Mutating a minibinder against Rhodovulum NADH dehydrogenase

The target was NADH dehydrogenase from Rhodovulum, possibly a single domain of it: MLRILALALSLAISACDSPGPDYAGIPPVRVEVDGSTFAVRRKGLEAQAIRLNREYRKGAMLRAFRAIETATGCAIRPDTLSGDPAMAYARLTCSGP

The starting minibinder was: QNYDYKMEEAKIKKNGTVTPVVNGITVTVTVKDGDITVKADLPIKSVTVQRFDEDDTAFVIVIIFEGKAAIIFLEFEDN

Computed backbone of the complex, before any changes:
Amino acid sequence: MLRILALALSLAISACDSPGPDYAGIPPVRVEVDGSTFAVRRKGLEAQAIRLNREYRKGAMLRAFRAIETATGCAIRPDTLSGDPAMAYARLTCSGP
Amino acid sequence: QNYDYKMEEAKIKKNGTVTPVVNGITVTVTVKDGDITVKADLPIKSVTVQRFDEDDTAFVIVIIFEGKAAIIFLEFEDN
């Protein structure tokens, strides 16, 4: 049923993608990691991952940082992880050609 | 140049010990009476423990070694 599909999609999207002032205006990269969907924004060597789905499983924090790696193509600086399972932050180390 | 690190999840009881292998390093995490103790088979340069929000009762443990790191997302088993 088309309404049911639209409603399910709305619930996934309705988990707030509200990046706050530091990341406002940056278009996100959407990444799915092990069934969780994230909006990842990169500002220089900083990144933010916002979880867009309802989460019923543990491990959402790990998946958020995996999403940052995938969306940015960069390594995370291990001593810079912060945030919560819905809004995660890290600084990056990016190798470029 | 990339950092040499791995991120892994580990589940533990509130009074328990787990010994994950992360980035080729055997790490022992002990939780007792709310205290987290970390030991490893390589000399540890630093350990940082961060608490997630209250709903998840989860911690991020960042362990820095010479030239590499291990990141453990520690989740408490409920029930």

All structures and binding effects below were inferred by computation, and none was observed experimentally.

1. The affinity of the Q50S, I71V double mutant was estimated to be lower than that of the parent sequence, at this point the starting binder. Gln50 had hydrogen-bonded to the backbone of target Leu81, whereas the shorter Ser50 made no lasting contact. Ile71 had rested against target Pro78 and Leu81, which Val71 only grazed. Either shortening could have been responsible, and neither was kept.

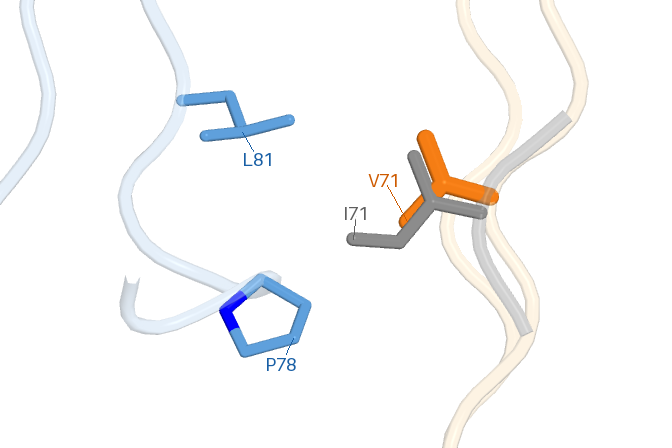
I71V near target Pro78 and Leu81, with the old side chain in gray, the new one in orange and target residues in blue. Each close-up shows one of several predicted models, with close polar atoms joined by dashes; the text counts only contacts that most of the models share.

2. With I71T, predicted binding deteriorated sharply versus the parent sequence. The complex could not be modelled reliably, so the contacts of Thr71 were unknown. A smaller, hydroxyl-bearing side chain was probably a poor substitute for isoleucine against the nonpolar Pro78 and Leu81 of the target. Ile71 stayed.

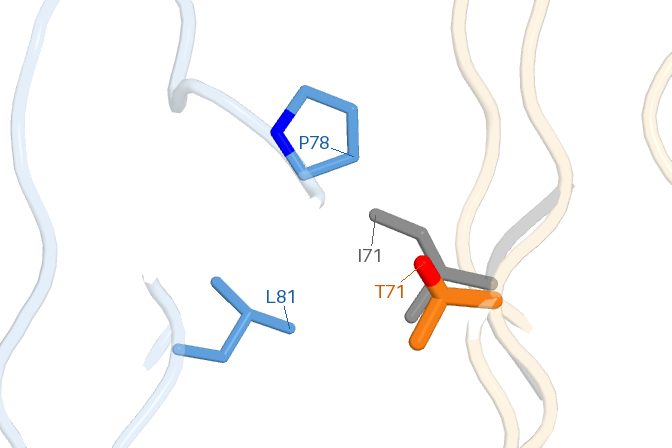
I71T beside target Pro78 and Leu81.

3. Relative to the parent sequence, F52M was predicted to give an equivalent binder. This loop residue lay against target Met61 both before and after the mutation, suggesting that a long, flexible side chain could stand in for the aromatic ring. With nothing gained, Phe52 was retained.

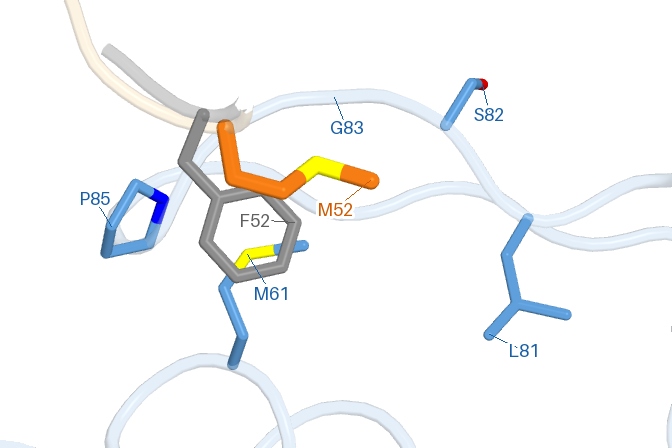
F52M with target Met61, Leu81, Ser82, Gly83 and Pro85.

4. In the modelled complex, the F52L variant bound less favorably than the parent sequence and was dropped. Leu52 still touched target Met61, so the contacts alone did not explain the decline. Its shorter, branched shape may have fitted less comfortably than phenylalanine or methionine.

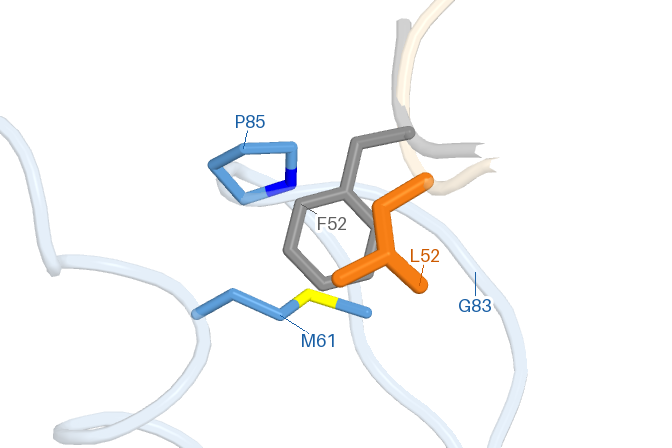
F52L with target Met61, Gly83 and Pro85.

5. The D78I variant's estimated affinity was close to that of the parent sequence. Asp78, in a binder loop, had formed a salt bridge with target Lys58. Ile78 had no stable partner, while binder Phe52 picked up a contact with target Gly83. The salt bridge seemed dispensable, as exposed ion pairs often are because water competes for both charges. The mutation was not carried forward.

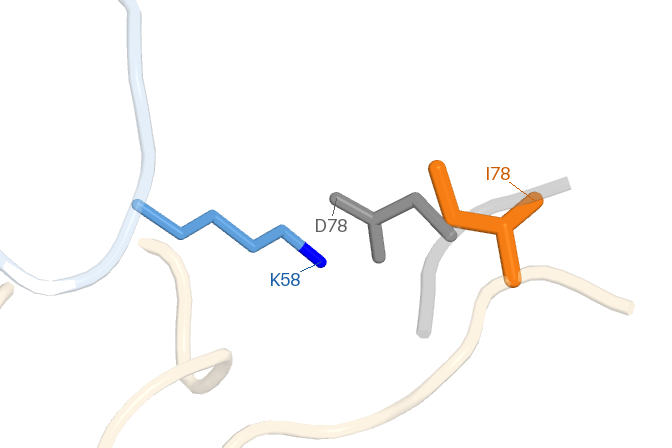
D78I near target Lys58.

6. With E9Q, computed binding held steady versus the parent sequence. Glu9, on the binder's first strand, had hydrogen-bonded to the backbone of target Gly59 and leaned on target Leu62. Gln9 only brushed those residues and target Lys58, and binder Phe52 again reached target Gly83. Neither the charge nor the hydrogen bond appeared essential, and the parent was unchanged.

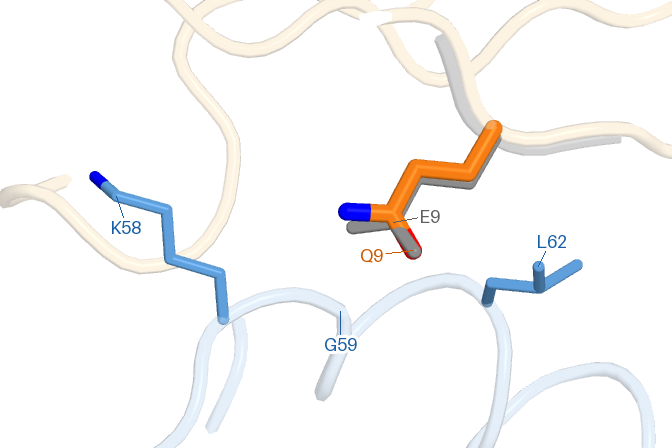
E9Q with target Lys58, Gly59 and Leu62.

7. Compared with the parent sequence, Y5K was expected to make a poorer binder. Tyr5, also on the first strand, had covered target Glu69, Ala75, Ile76 and Pro78, hydrogen-bonding to both Glu69 and the Ile76 backbone. Lys5 formed a salt bridge with Glu69 and still touched Ile76 and Pro78, but lost Ala75 and the backbone bond. Binder Met7, Phe52 and Ile64 gained contacts with target Ile76, Gly83 and Pro78, respectively. Apparently none of this replaced a broad ring with a well-placed hydroxyl, so Tyr5 remained.

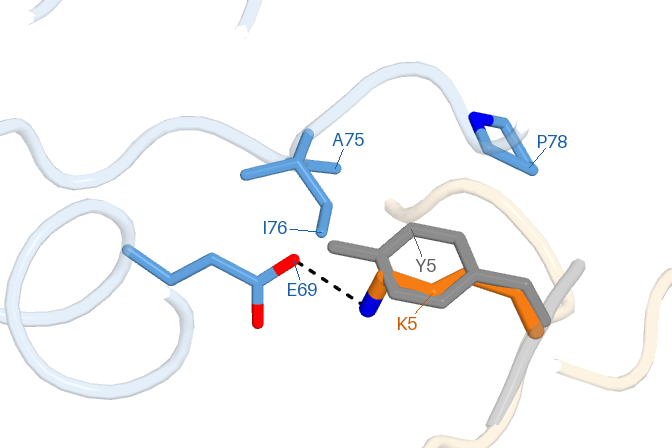
Y5K with target Glu69, Ala75, Ile76 and Pro78.

8. The I71S variant bound far less favorably in the model than the parent sequence and was discarded. As with threonine, no trustworthy binding arrangement emerged. Taken together, the two designs suggested that the target's Pro78 and Leu81 needed a sizeable hydrophobic partner on this binder strand.

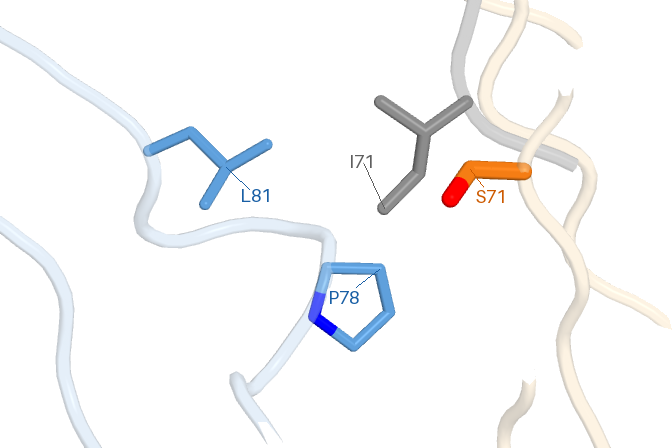
I71S beside target Pro78 and Leu81.

9. The affinity of the Q1G variant was estimated to be about that of the parent sequence. Binder Gln1 had made a backbone hydrogen bond to target Ser95, while Gly1 merely skimmed target Thr93 and Ser95. Chain ends tend to be mobile, which may be why that bond mattered little. Gln1 was left in place.

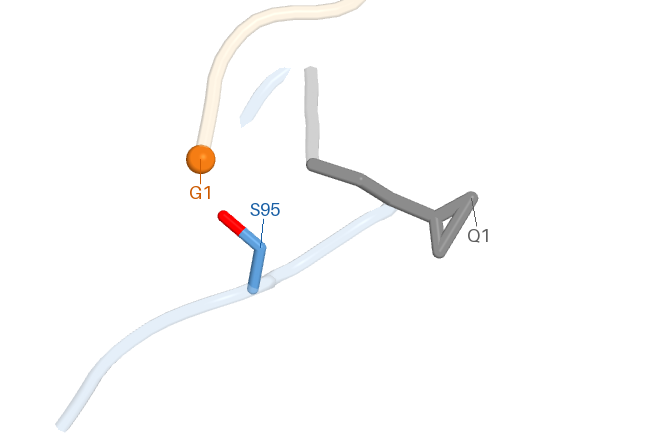
Q1G near target Ser95, with the old binder laid onto the new pose.

10. With F52D and D53K together, predicted binding deteriorated versus the parent sequence. Asp52 gave up the contact with target Met61 and only grazed target Asp84 and Pro85. Lys53 lost the faint touch that Asp53 had made with that proline, and binder Phe76 lost its backbone hydrogen bond to target Lys58. Aspartate may have been too short to reach Met61, but the two mutations could not be judged separately. Both were rejected.

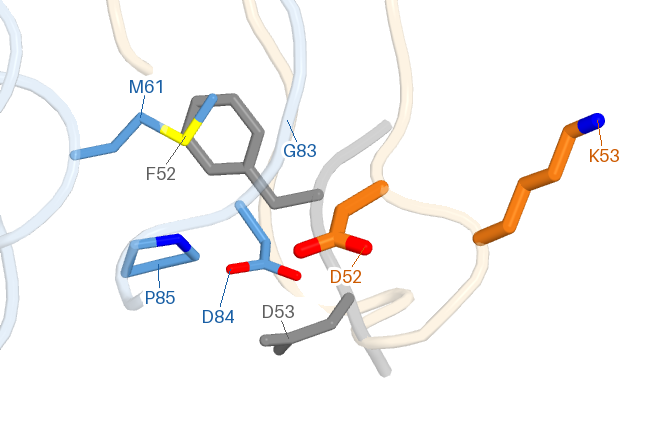
F52D and D53K with target Met61, Gly83, Asp84 and Pro85.

11. Relative to the parent sequence, D78E left the binder equivalent in predicted affinity and was not adopted. Despite keeping the negative charge, Glu78 did not maintain the salt bridge with target Lys58, and binder Ile71 slipped off target Leu81. This was a second indication that the ion pair contributed little.

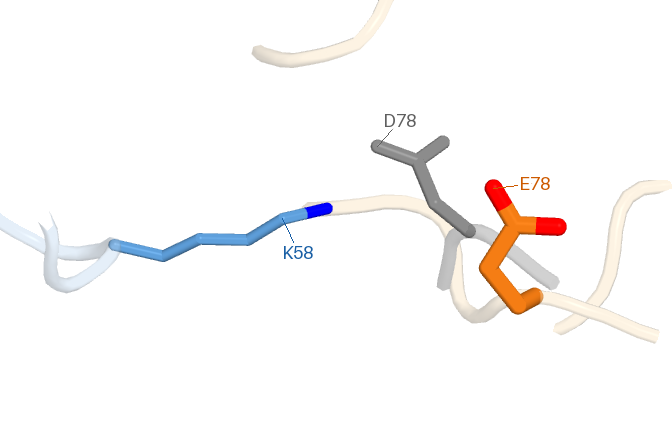
D78E near target Lys58.

12. In the computed complex, the V60Y variant bound more favorably than the parent sequence. Val60, on a binder strand, had scarcely reached target Leu81. Tyr60 settled against both Met61 and Leu81 of the target and hydrogen-bonded to the Leu81 backbone. Elsewhere, binder Phe52 gained a contact with target Pro85 and binder Thr57 a hydrogen bond to target Lys58, while binder Glu75 and Phe76 lost their hydrogen bonds to target Gly59 and Lys58. The ring probably filled underused hydrophobic space while its hydroxyl found a polar partner. This design became the parent sequence.

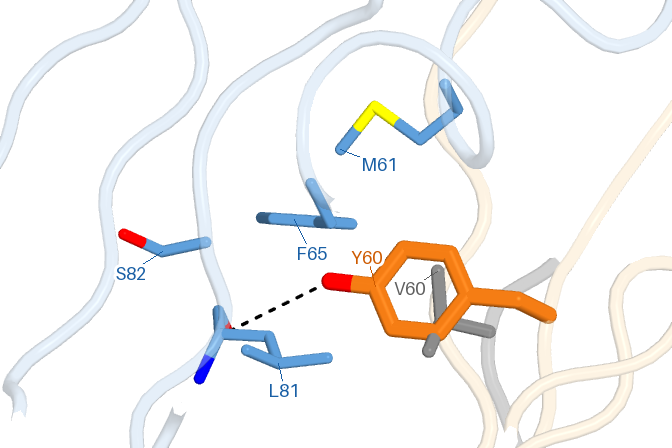
V60Y with target Met61, Phe65, Leu81 and Ser82.

13. The V62I variant's estimated affinity was much lower than that of the new parent sequence. Binder Val62 had touched target Pro78, and Ile62 reached target Leu81 as well, while binder Thr57 lost its hydrogen bond to target Lys58. These changes did not readily account for so large a drop. The extra carbon may have crowded a patch already occupied by binder Tyr60 and Ile71. Val62 was kept.

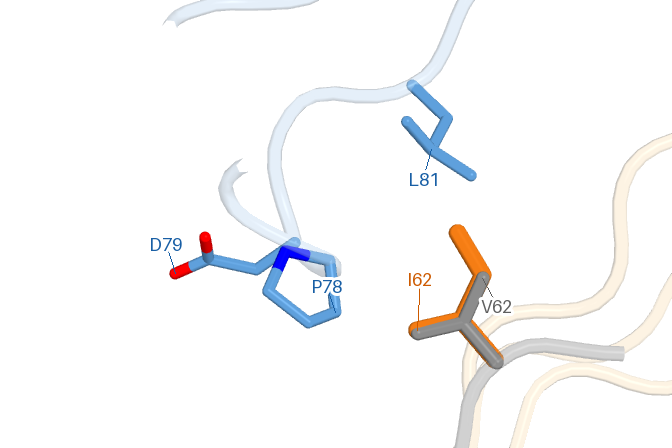
V62I with target Pro78, Asp79 and Leu81.

14. With F73S, modelled binding deteriorated versus the parent sequence. Phe73, on the same strand as Ile71, had spanned the target's helical residues Met61, Leu62 and Phe65, of which Ser73 retained only Leu62. Binder Tyr60 lost both its packing and its hydrogen bond with target Leu81 and met target Phe65 instead, and binder Ala58 came against target Lys58. Removing the ring thus seemed to disturb its neighbors too, and the design was set aside.

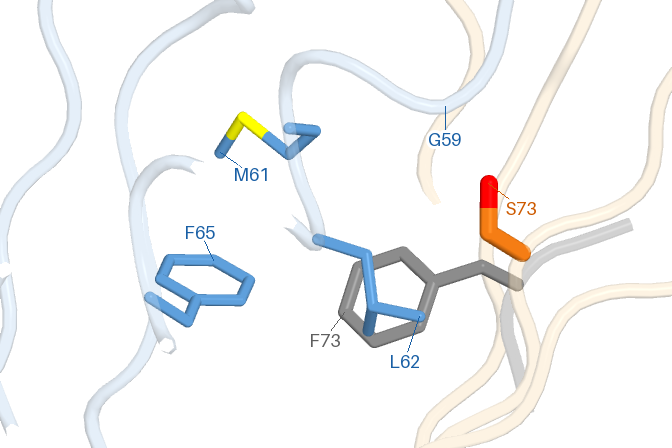
F73S with target Gly59, Met61, Leu62 and Phe65.

15. Relative to the parent sequence, F73L was predicted to give a far poorer binder and was also dropped. Leu73 touched target Gly59 and Leu62 but missed Met61 and Phe65, and binder Tyr60 again lost its hold on target Leu81. Hydrophobicity alone was evidently insufficient here, although the contacts did not show why leucine fared worse than serine.

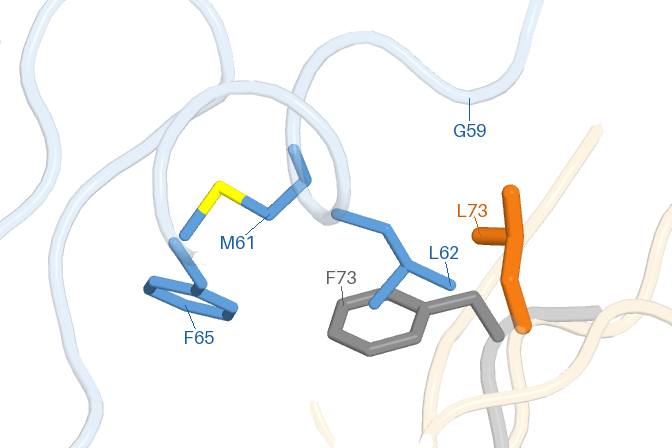
F73L with target Gly59, Met61, Leu62 and Phe65.

16. In the model, the F73R variant bound less favorably than the parent sequence. Arg73 lay along target Lys58 and Gly59, away from the hydrophobic helix face. Binder Phe52 traded target Pro85 for Phe65, Leu81 and Ser82, and binder Tyr60 once more let go of target Leu81. All three replacements had that last effect, suggesting that Phe73 both covered the helix and helped position Tyr60. Phe73 stayed.

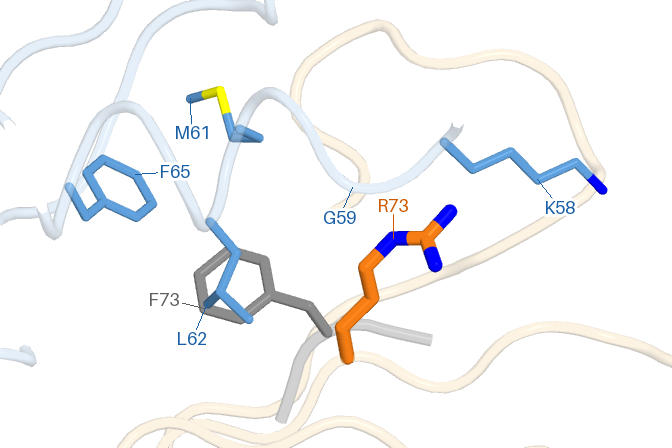
F73R with target Lys58, Gly59, Met61, Leu62 and Phe65.

17. The E75Y variant's affinity was estimated to be higher than that of the parent sequence. Binder Glu75 had by then been touching only target Lys58. Tyr75 lay against both Lys58 and Gly59 in that target loop and hydrogen-bonded to the Gly59 backbone, although binder Thr57 lost its bond to Lys58. A flat ring likely suited the lysine's hydrocarbon stem and the exposed backbone at glycine. E75Y joined V60Y in the parent sequence.

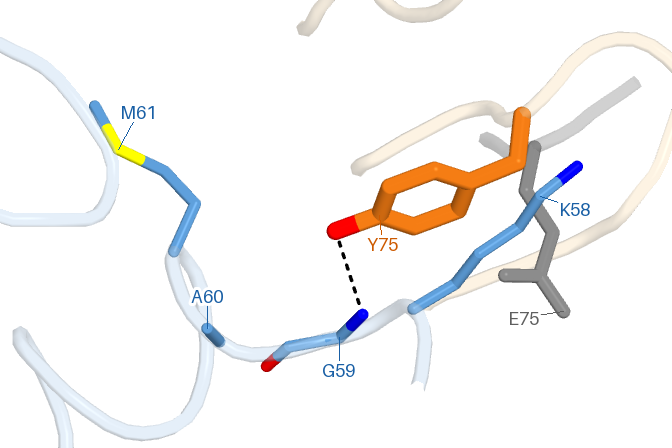
E75Y with target Lys58, Gly59, Ala60 and Met61.

18. With L74F, predicted binding held steady versus the parent sequence. Neither Leu74 nor Phe74 made a persistent contact with the target. Side chains alternate sides along a strand, so this one, between binder Phe73 and Tyr75, probably pointed away from the interface. Leu74 was retained.

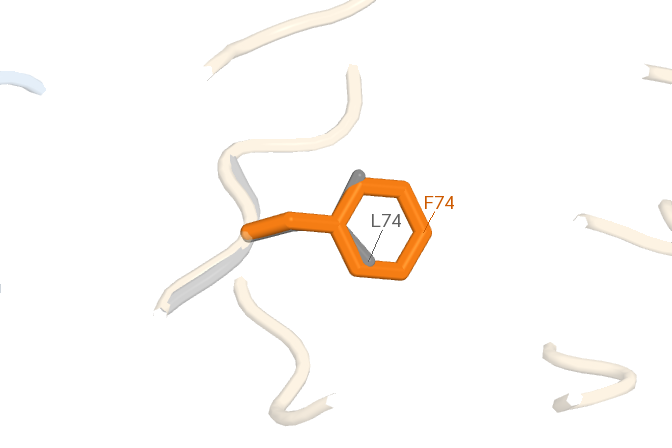
L74F, with no target residue close enough to be drawn.

19. Relative to the parent sequence, F52E and K68D together were predicted to make a better binder. Glu52 preserved the contacts of Phe52 with target Met61 and Pro85, presumably through its methylene groups, while neither Lys68 nor Asp68 engaged the target steadily. Binder Met7 gained a contact with target Ile76, and binder Gln50 recovered its hydrogen bond to the target's Leu81 backbone. Those adjustments or the added negative charge may have helped, but neither mutation was tested alone. Both were kept.

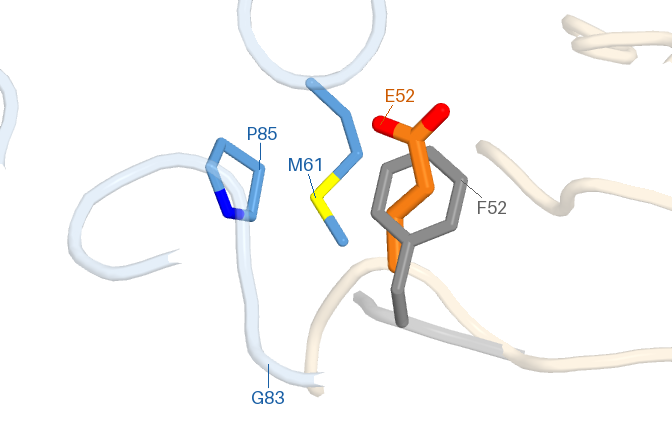
F52E with target Met61, Gly83 and Pro85.

The best design overall carried F52E, V60Y, K68D and E75Y. It had a confidently modelled interface and was predicted to bind far better than the starting binder: QNYDYKMEEAKIKKNGTVTPVVNGITVTVTVKDGDITVKADLPIKSVTVQREDEDDTAFYIVIIFEGDAAIIFLYFEDN

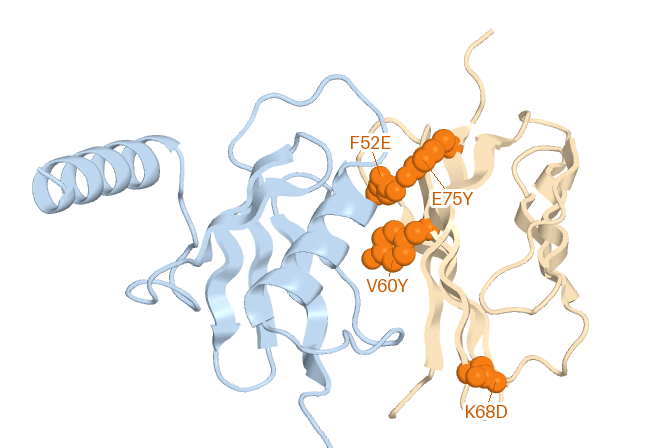
The whole final complex, with the target in pale blue, the binder in pale orange and side chains that differ from the start as orange spheres.

The predictions favored a binder that covered the target's helix face at Met61, Leu62 and Phe65, along with the loop at Pro78 and Leu81. On the binder, that meant phenylalanine at 73 for the helix, isoleucine at 71 and a compact valine at 62 for the loop, and tyrosine at 60 bridging the two. Tyrosine was also preferred at 5, against target Glu69 and Ile76, and at 75, against target Lys58 and Gly59. Binder Met7 lay along the helix and Gln50 bonded to the target's Leu81 backbone, though neither was varied alone.

Binder position 52 accepted phenylalanine, methionine or, alongside K68D, glutamate, while leucine and the aspartate-containing pair did worse. The mutations tried at binder positions 1, 9, 74 and 78 made little predicted difference. The predictions argued against small polar residues at 71, extra bulk at 62, giving up the ring at 73, and trading Tyr5 for a salt bridge.